A histidine set in a loop, just after a tryptophan and a leucine, marks the centre of this site on a Rieske 2Fe-2S domain-containing protein from Actinomycetota. The binder facing it is a helical miniprotein of 92 residues.

Target sequence: MLELSFDSLVPGRPLKVNLDGNDVCVARVGDEVFAVGDLCSHADVSLSEGEVEDHFVECWLHGSKFDLRTGEPESFPATTAIPVYKTSRDGDTVTISLPENRK

Starting binder: SWYEMFAMLSKSDLRHKAKVFIKATKKLMKREGADKRLLSRLRNEAKRVLKNIDNMSKSEIVEKLAELFNKQDAEVARAKYIRAKRAAKRAQ

Predicted structure:
């Protein structure tokens, strides 16, 4: 598991972190924090280099959008969902971890 | 194909794809192996589409953007191949 400061997260500005060897895109939307796989499912580029608007992250290469809540692609060309990581918050402490029973 | 995908989009969505393309060419120009002259030309072509988009038919927009995205993808693939070849040589 990985801990971050909630106040260190800039709304609308995704952050790339590494969780147990996995690159993870962390995004703050208002008072919520989301964590999704950092690799765009359509292209070999980092989603943390893209833009976040509302509950969507947009890949910078072709403009694929992914729902931060579900990992599902919202707009083409991406057609494959990205992983969603577990997040929790206790005050200023944000915890990001692998989902239970992930194999 | 890009043509088939873009044909399903609204003019507003196509405008957004043109903006994405322009930003993407700037990022691609900074990457190892990039053909900066080609990417600059493609970026300028996309800017002209964006400038004229209100006076273009949807089919004209779709055709031009599909052509641009295809050319950009070809350059992305070419540059990726160059980087992979260099990395493999360094590992020997």
């Amino acid at each position: 598991m990985l801990e971050l400061s909630f106040d260190s997260l800039v709304p609308g500005r995704p952050l790339k972190v590494n969780l147990d060897g996995n690159d993870v895109c962390v995004a703050r939307v208002g008072d919520e924090v989301f964590a999704v796989g950092d690799l765009c499912s359509h292209a070999d580029v980092s989603l943390s280099e893209g833009e976040v608007e509302d509950h969507f992250v947009e890949c910078w290469l072709h403009g694929s959008k992914f729902d931060l809540r579900t990992g599902e692609p919202e707009s083409f060309p991406a057609t494959t969902a990205i992983p969603v990581y577990k997040t929790s918050r206790d005050g200023d402490t944000v915890t990001i971890s692998l989902p239970e029973n992930r194999k | 194909s890009w043509y088939e995908m873009f044909a399903m989009l609204s003019k507003s969505d196509l405008r957004h794809k043109a903006k994405v393309f322009i930003k993407a060419t700037k990022k691609l120009m900074k990457r190892e192996g990039a053909d900066k002259r080609l990417l600059s030309r493609l970026r300028n072509e996309a800017k002209r589409v964006l400038k004229n988009i209100d006076n273009m038919s949807k089919s004209e927009i779709v055709e031009k953007l599909a052509e641009l995205f295809n050319k950009q993808d070809a350059e992305v693939a070419r540059a990726k191949y160059i980087r992979a070849k260099r990395a493999a040589k360094r590992a020997q």

The central histidine is the target's H62, and the binder approaches it with three helices. Helix 1 covers the target's F76 and P77, helix 2 runs across W60 through G63 and reaches the nearby glutamates, and helix 4 meets H62 itself. All structures and binding outcomes here are computed predictions, with nothing measured at the bench. Each mutant is built on the best design so far and compared with it, and mutations always refer to binder residues.

We begin with K17->R + D73->E. K17, in helix 2, hydrogen bonds to the target backbone at H62, G63 and F76, while D73, in helix 4, hydrogen bonds to H62. The pair is predicted to be tolerated, without benefit, and is not kept. R17 retains the backbone bonds except that to G63. E73 lets go of H62, but the binder's Q72 bonds to it instead, which may offset the loss.

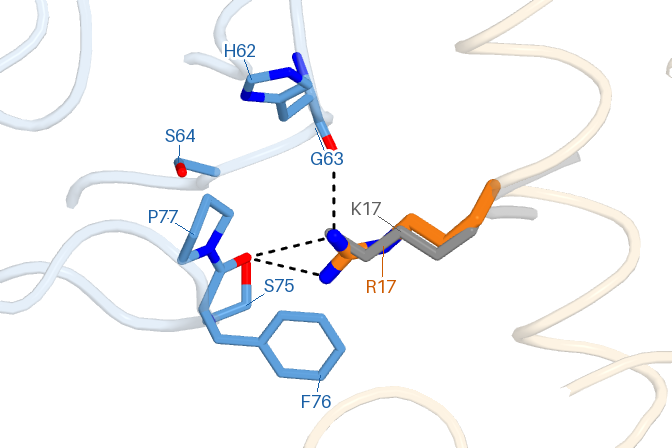
K17->R beside target H62, G63 and F76, with the old side chain gray, the new one orange and target residues blue. Throughout, dashed lines are the polar contacts of just the one model drawn; some don't hold up in repeat predictions, and the text doesn't count them.

In K27->R + K80->E, the first lysine lies against the target's W60 and hydrogen bonds to the backbone of E49, and the second only grazes the target's D44. This mutant performs about level with the starting design in silico and is set aside. R27 reproduces the lysine's contacts, as suits another long, positive side chain, and E80 finds no lasting partner.

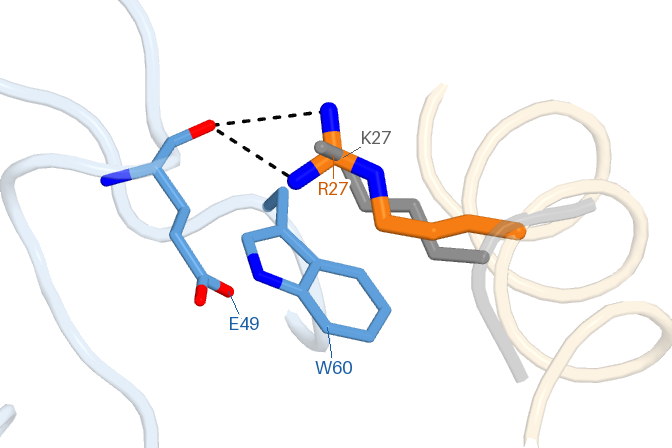
K27->R with target E49 and W60.

K27->A + F69->L changes the same lysine along with a helix 4 phenylalanine that rests on the target's H62. A weaker binder is expected. A27 still touches the target's W60 but cannot bond to E49, and L69 hardly reaches H62. Either loss could be responsible.

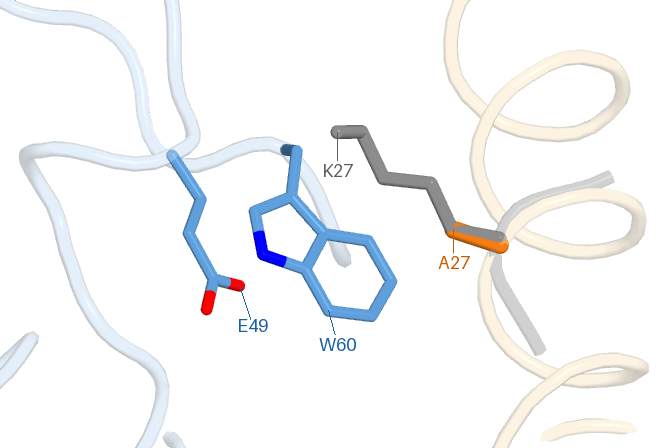
K27->A next to target E49 and W60.

Next, K17->E + V20->L alters the lysine that bonds to the target backbone around H62 and a valine seated on H62 and G63. The combination is predicted to be severely damaging, and the binder can no longer be placed reliably. Backbone carbonyls need a hydrogen bond donor, which glutamate's carboxylate is not, and leucine may crowd the loop, but both explanations are inferences.

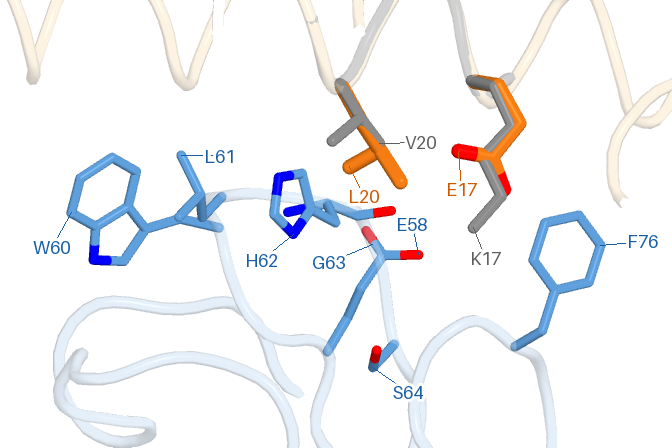
K17->E + V20->L overlaid on the earlier design's pose, near target H62, G63 and F76.

A24->P + K27->E concerns neighbouring turns of helix 2, where A24 nestles against the target's W60 and L61, and K27 spans W60 and E49. The mutant underperforms badly in silico, with no trustworthy binding geometry. Proline lacks the amide hydrogen that a helix relies on and probably distorts it, while the new glutamate may be repelled by the target's E49 and E51.

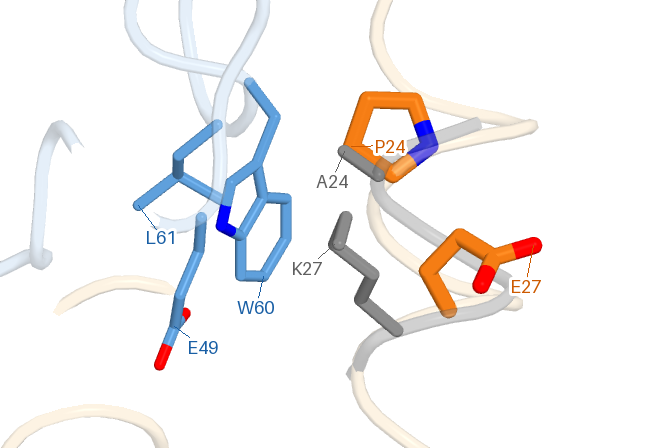
A24->P + K27->E with target E49, W60 and L61.

Both residues replaced in F6->H + K17->A touch the target's F76, and K17 also supplies its backbone hydrogen bonds. The result is expected to be a much weaker binder. H6 makes no consistent contact, A17 only brushes F76, and the bond between binder H16 and target E58 disappears. Losing the donor at 17 is a plausible cause, though its effect cannot be separated from that of position 6.

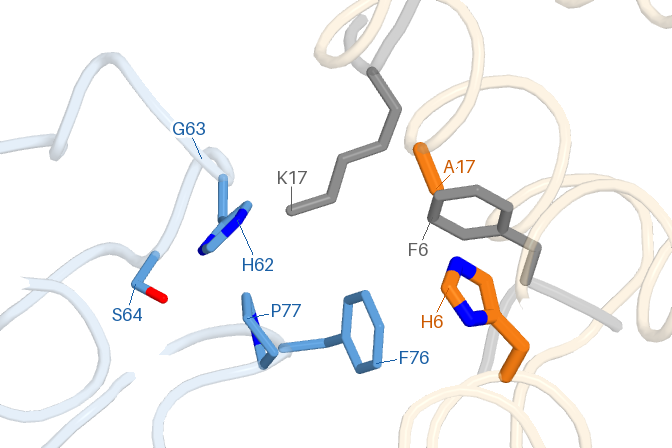
F6->H + K17->A near target H62, G63, F76 and P77.

K36->R changes a helix 3 residue that has no regular contact with the target. It is predicted to be neutral, so the lysine stays. The arginine also stays clear of the target, and an exchange of like charges outside the interface presumably has little to alter.

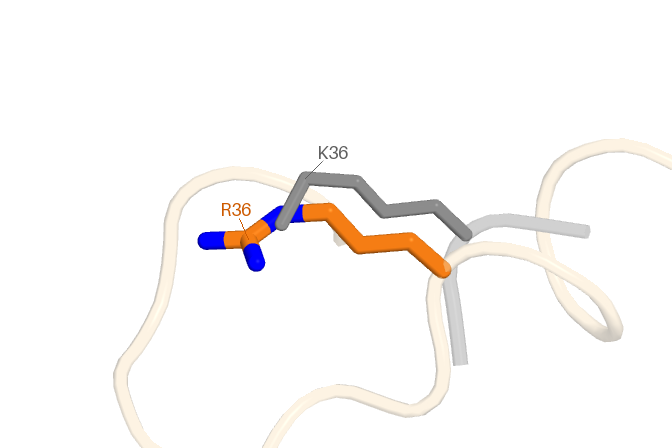
K36->R, with no target residue close enough to be drawn.

A24->N + F69->Q puts amides where alanine meets the target's W60 and L61 and where phenylalanine meets H62. In silico, it underperforms the best design so far. Yet N24 keeps its packing and adds a hydrogen bond to the L61 backbone, and Q69 trades packing for a hydrogen bond to H62. Polar groups must shed water to enter an interface, and these bonds may not repay that cost or the loss of the ring.

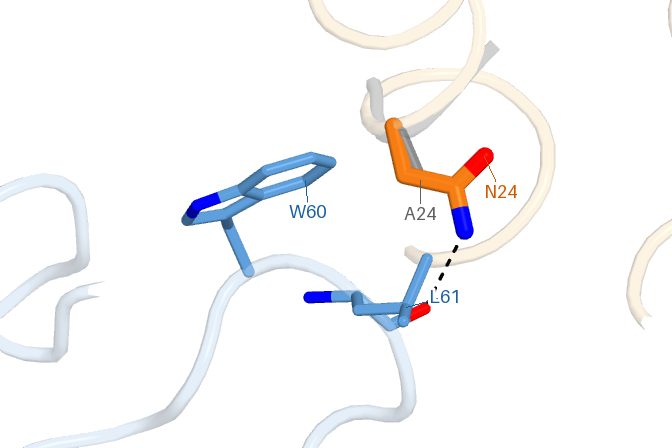
A24->N against target W60 and L61.

With A24->T + K80->P, the same alanine changes together with the helix 4 lysine that skims the target's D44. The predicted damage is large, and no dependable pose emerges. Threonine branches close to the backbone and may fit poorly against the target's W60 and L61, while proline may disrupt helix 4. Neither mutation is tested alone.

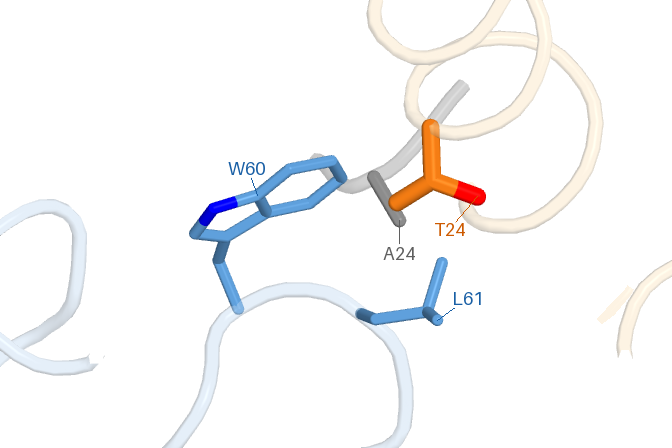
A24->T beside target W60 and L61.

F6->L + H16->M replaces a ring lying on the target's F76 and a histidine bonded to the target's E58. This mutant is expected to bind more weakly. L6 scarcely meets F76, M16 has no stable partner, and the binder's K17 loses its bond to the target's G63. Methionine cannot donate a hydrogen bond to a carboxylate, which may explain part of the decline.

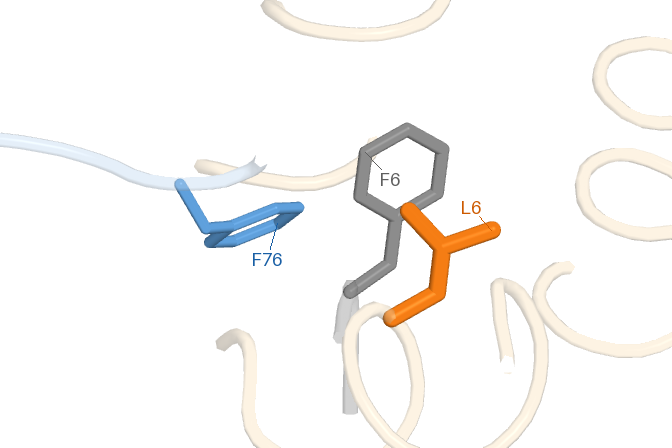
F6->L with target F76.

K80->N changes only the lysine in glancing contact with the target's D44. The mutation is predicted to be tolerated, and the starting design remains the best so far. N80 makes no persistent contact, so the lysine appears dispensable here. That suggests the earlier A24->T + K80->P mutant suffers from something other than the missing charge.

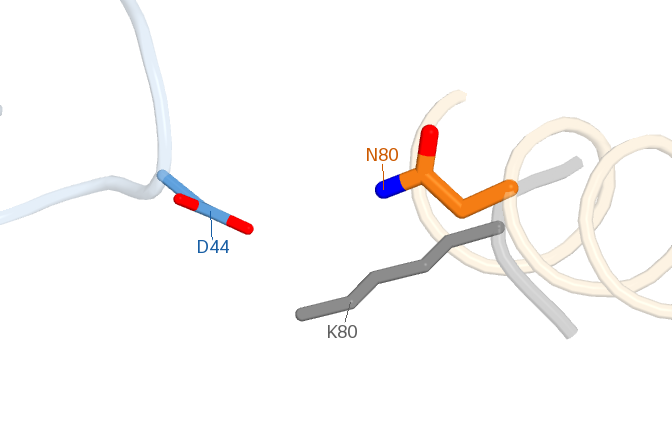
K80->N near target D44.

In W2->Y + S59->K, the helix 1 tryptophan leans on the target's H62 and P77, whereas the helix 4 serine lies outside the interface. The mutant outperforms the starting design in silico and becomes the best design so far. Y2 preserves the packing and adds hydrogen bonds to the target's H42 and H62, and K59 does not engage the target. A ring tipped with a hydroxyl suits these histidines and is the likelier source of the gain, although K59 could contribute indirectly.

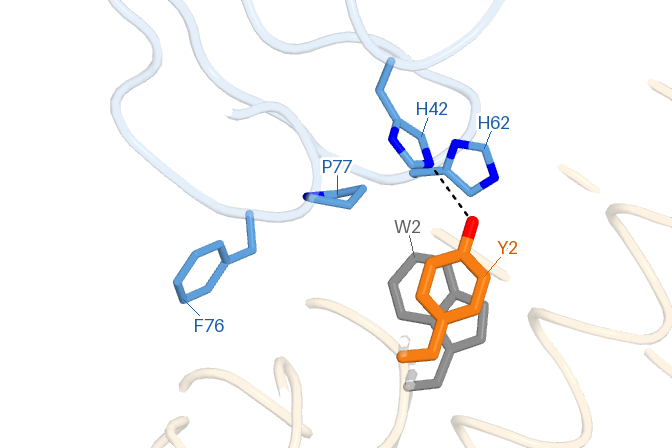
W2->Y among target H42, H62, F76 and P77.

On that background, M5->Q changes a helix 1 methionine lying across the target's F76 and P77. It is predicted to be advantageous and is carried forward. Q5 keeps the packing and hydrogen bonds to the P77 backbone, while the binder's Y2 now also rests against the target's H42. Glutamine has roughly methionine's reach, so it probably adds a polar anchor without giving up shape.

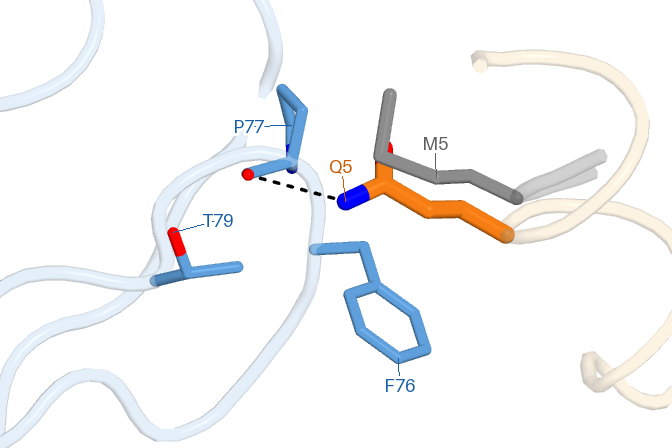
M5->Q with target F76, P77 and T79.

F69->Y + D73->S addresses the helix 4 contacts with the target's H62, namely packing from F69 and a hydrogen bond from D73. A far weaker binder is expected. Y69 still lies on H62, but S73 hardly reaches it and the binder's Y2 loses its bond to it. The binder's Q72 again bonds to H62, this time without apparent compensation. Since glutamate at 73 was tolerated, the missing acid may matter, or the added hydroxyl at 69 may disturb the arrangement.

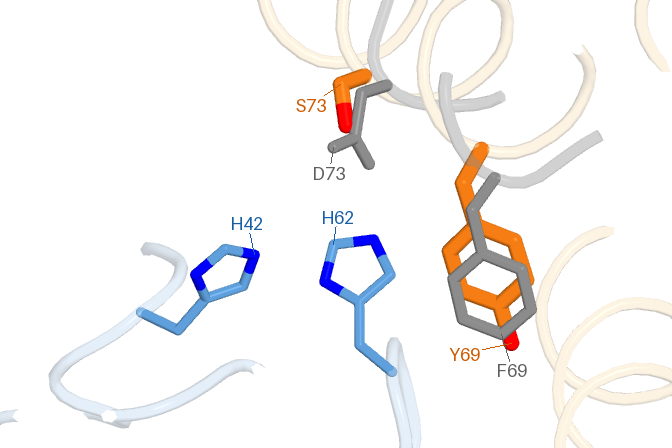
F69->Y + D73->S beside target H42 and H62.

K27->L + Q72->L substitutes leucine for the lysine on the target's W60 and E49 and for a glutamine at the fringe of the target's L61. It underperforms in silico. L27 keeps contact with W60 but loses the E49 backbone bond, and L72 remains marginal. The binder's V76 gains packing on L61, while Y2 loses its packing on H42. As with alanine at 27, the result suggests that covering the tryptophan is only part of this position's job.

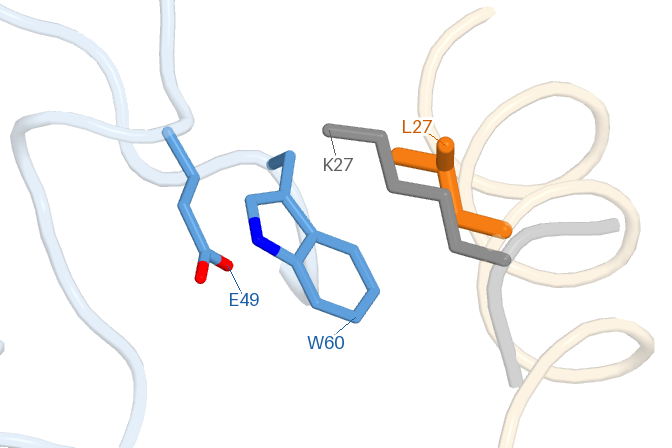
K27->L near target E49 and W60.

K27->R + K71->L changes that lysine again, now with a helix 4 lysine that has no settled target contact. The pair is predicted to be advantageous, and both mutations join the best design so far. R27 makes the same W60 and E49 contacts as lysine, and L71 stays off the target, so the contacts do not explain the gain. Arginine brought no benefit alongside K80->E, which leaves open an effect of L71 on the binder's own helix.

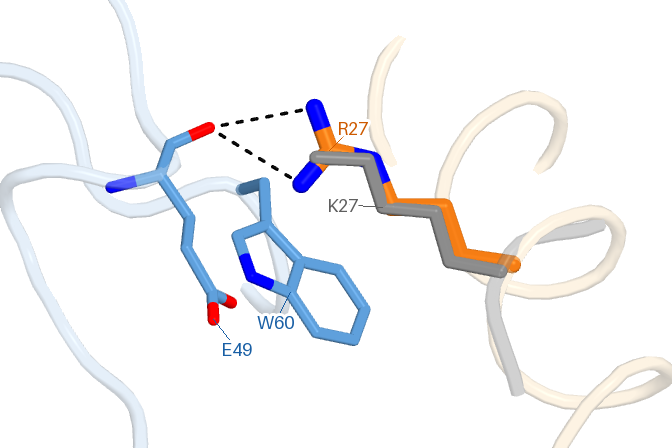
K27->R alongside target E49 and W60.

Q5->V replaces the glutamine that covers the target's F76 and P77 and bonds to the P77 backbone. The mutant underperforms by a wide margin in silico and is discarded. V5 touches only F76. Short, branched and nonpolar, valine apparently offers neither the reach that methionine and glutamine share nor glutamine's hydrogen bond.

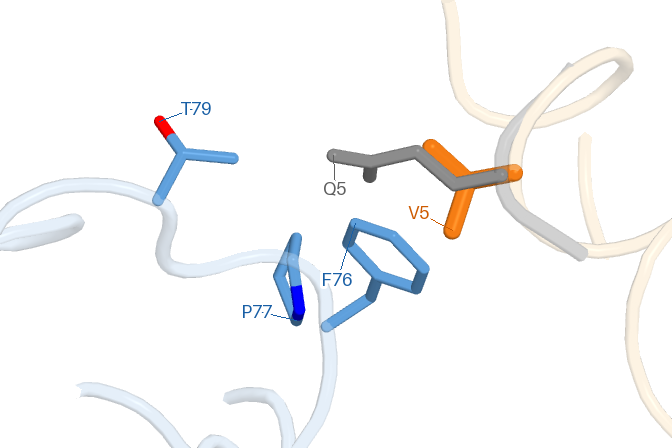
Q5->V with target F76, P77 and T79.

The best design overall therefore carries W2->Y + M5->Q + K27->R + S59->K + K71->L, and it is expected to be a much stronger binder than the start. Its modelled interface also includes binder M8 on target F76, binder R31 on target W60, and a salt bridge from binder K80 to target D44.

Final binder: SYYEQFAMLSKSDLRHKAKVFIKATKRLMKREGADKRLLSRLRNEAKRVLKNIDNMSKKEIVEKLAELFNLQDAEVARAKYIRAKRAAKRAQ

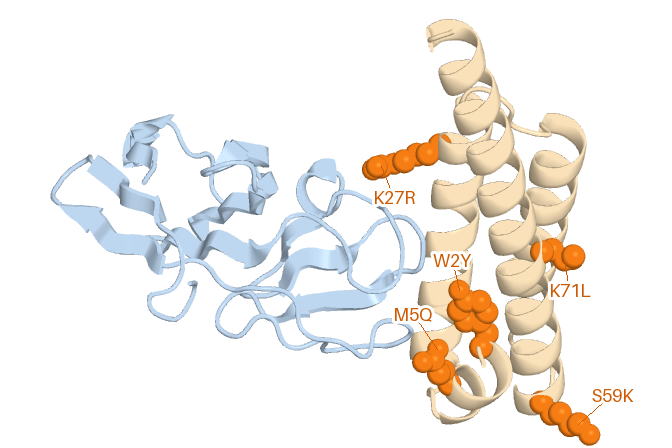
The whole final complex, with the target pale blue, the binder pale orange and side chains that differ from the start as orange spheres.

For this target, the predictions favor side chains that pack against its loops and hydrogen bond at the same time. Around the target's H42 and H62, that means tyrosine at binder position 2, supported by phenylalanine at 69 and an acid at 73. Over the target's F76 and P77, it means glutamine at 5, the preference best established by single mutations.

Along helix 2, the favored pattern is a long, positive donor at 17 and at 27 to reach the target backbone, with small nonpolar residues at 20 and 24 against the stretch from W60 to G63. Binder H16 supplies a partner for the target's E58. Binder K23 pairs with the target's E51 and binder L28 covers W60 and L61, although neither is varied. Positions 36 and 80 appear more permissive.

The predictions disfavor a short, branched residue at 5. With less certainty, because the mutations come in pairs, they also disfavor proline within the helices, acidic or nonpolar residues at 17 and 27, extra bulk at 20 and 24, and loss of the ring at 69. An added hydrogen bond seems most useful when the packing beneath it is preserved.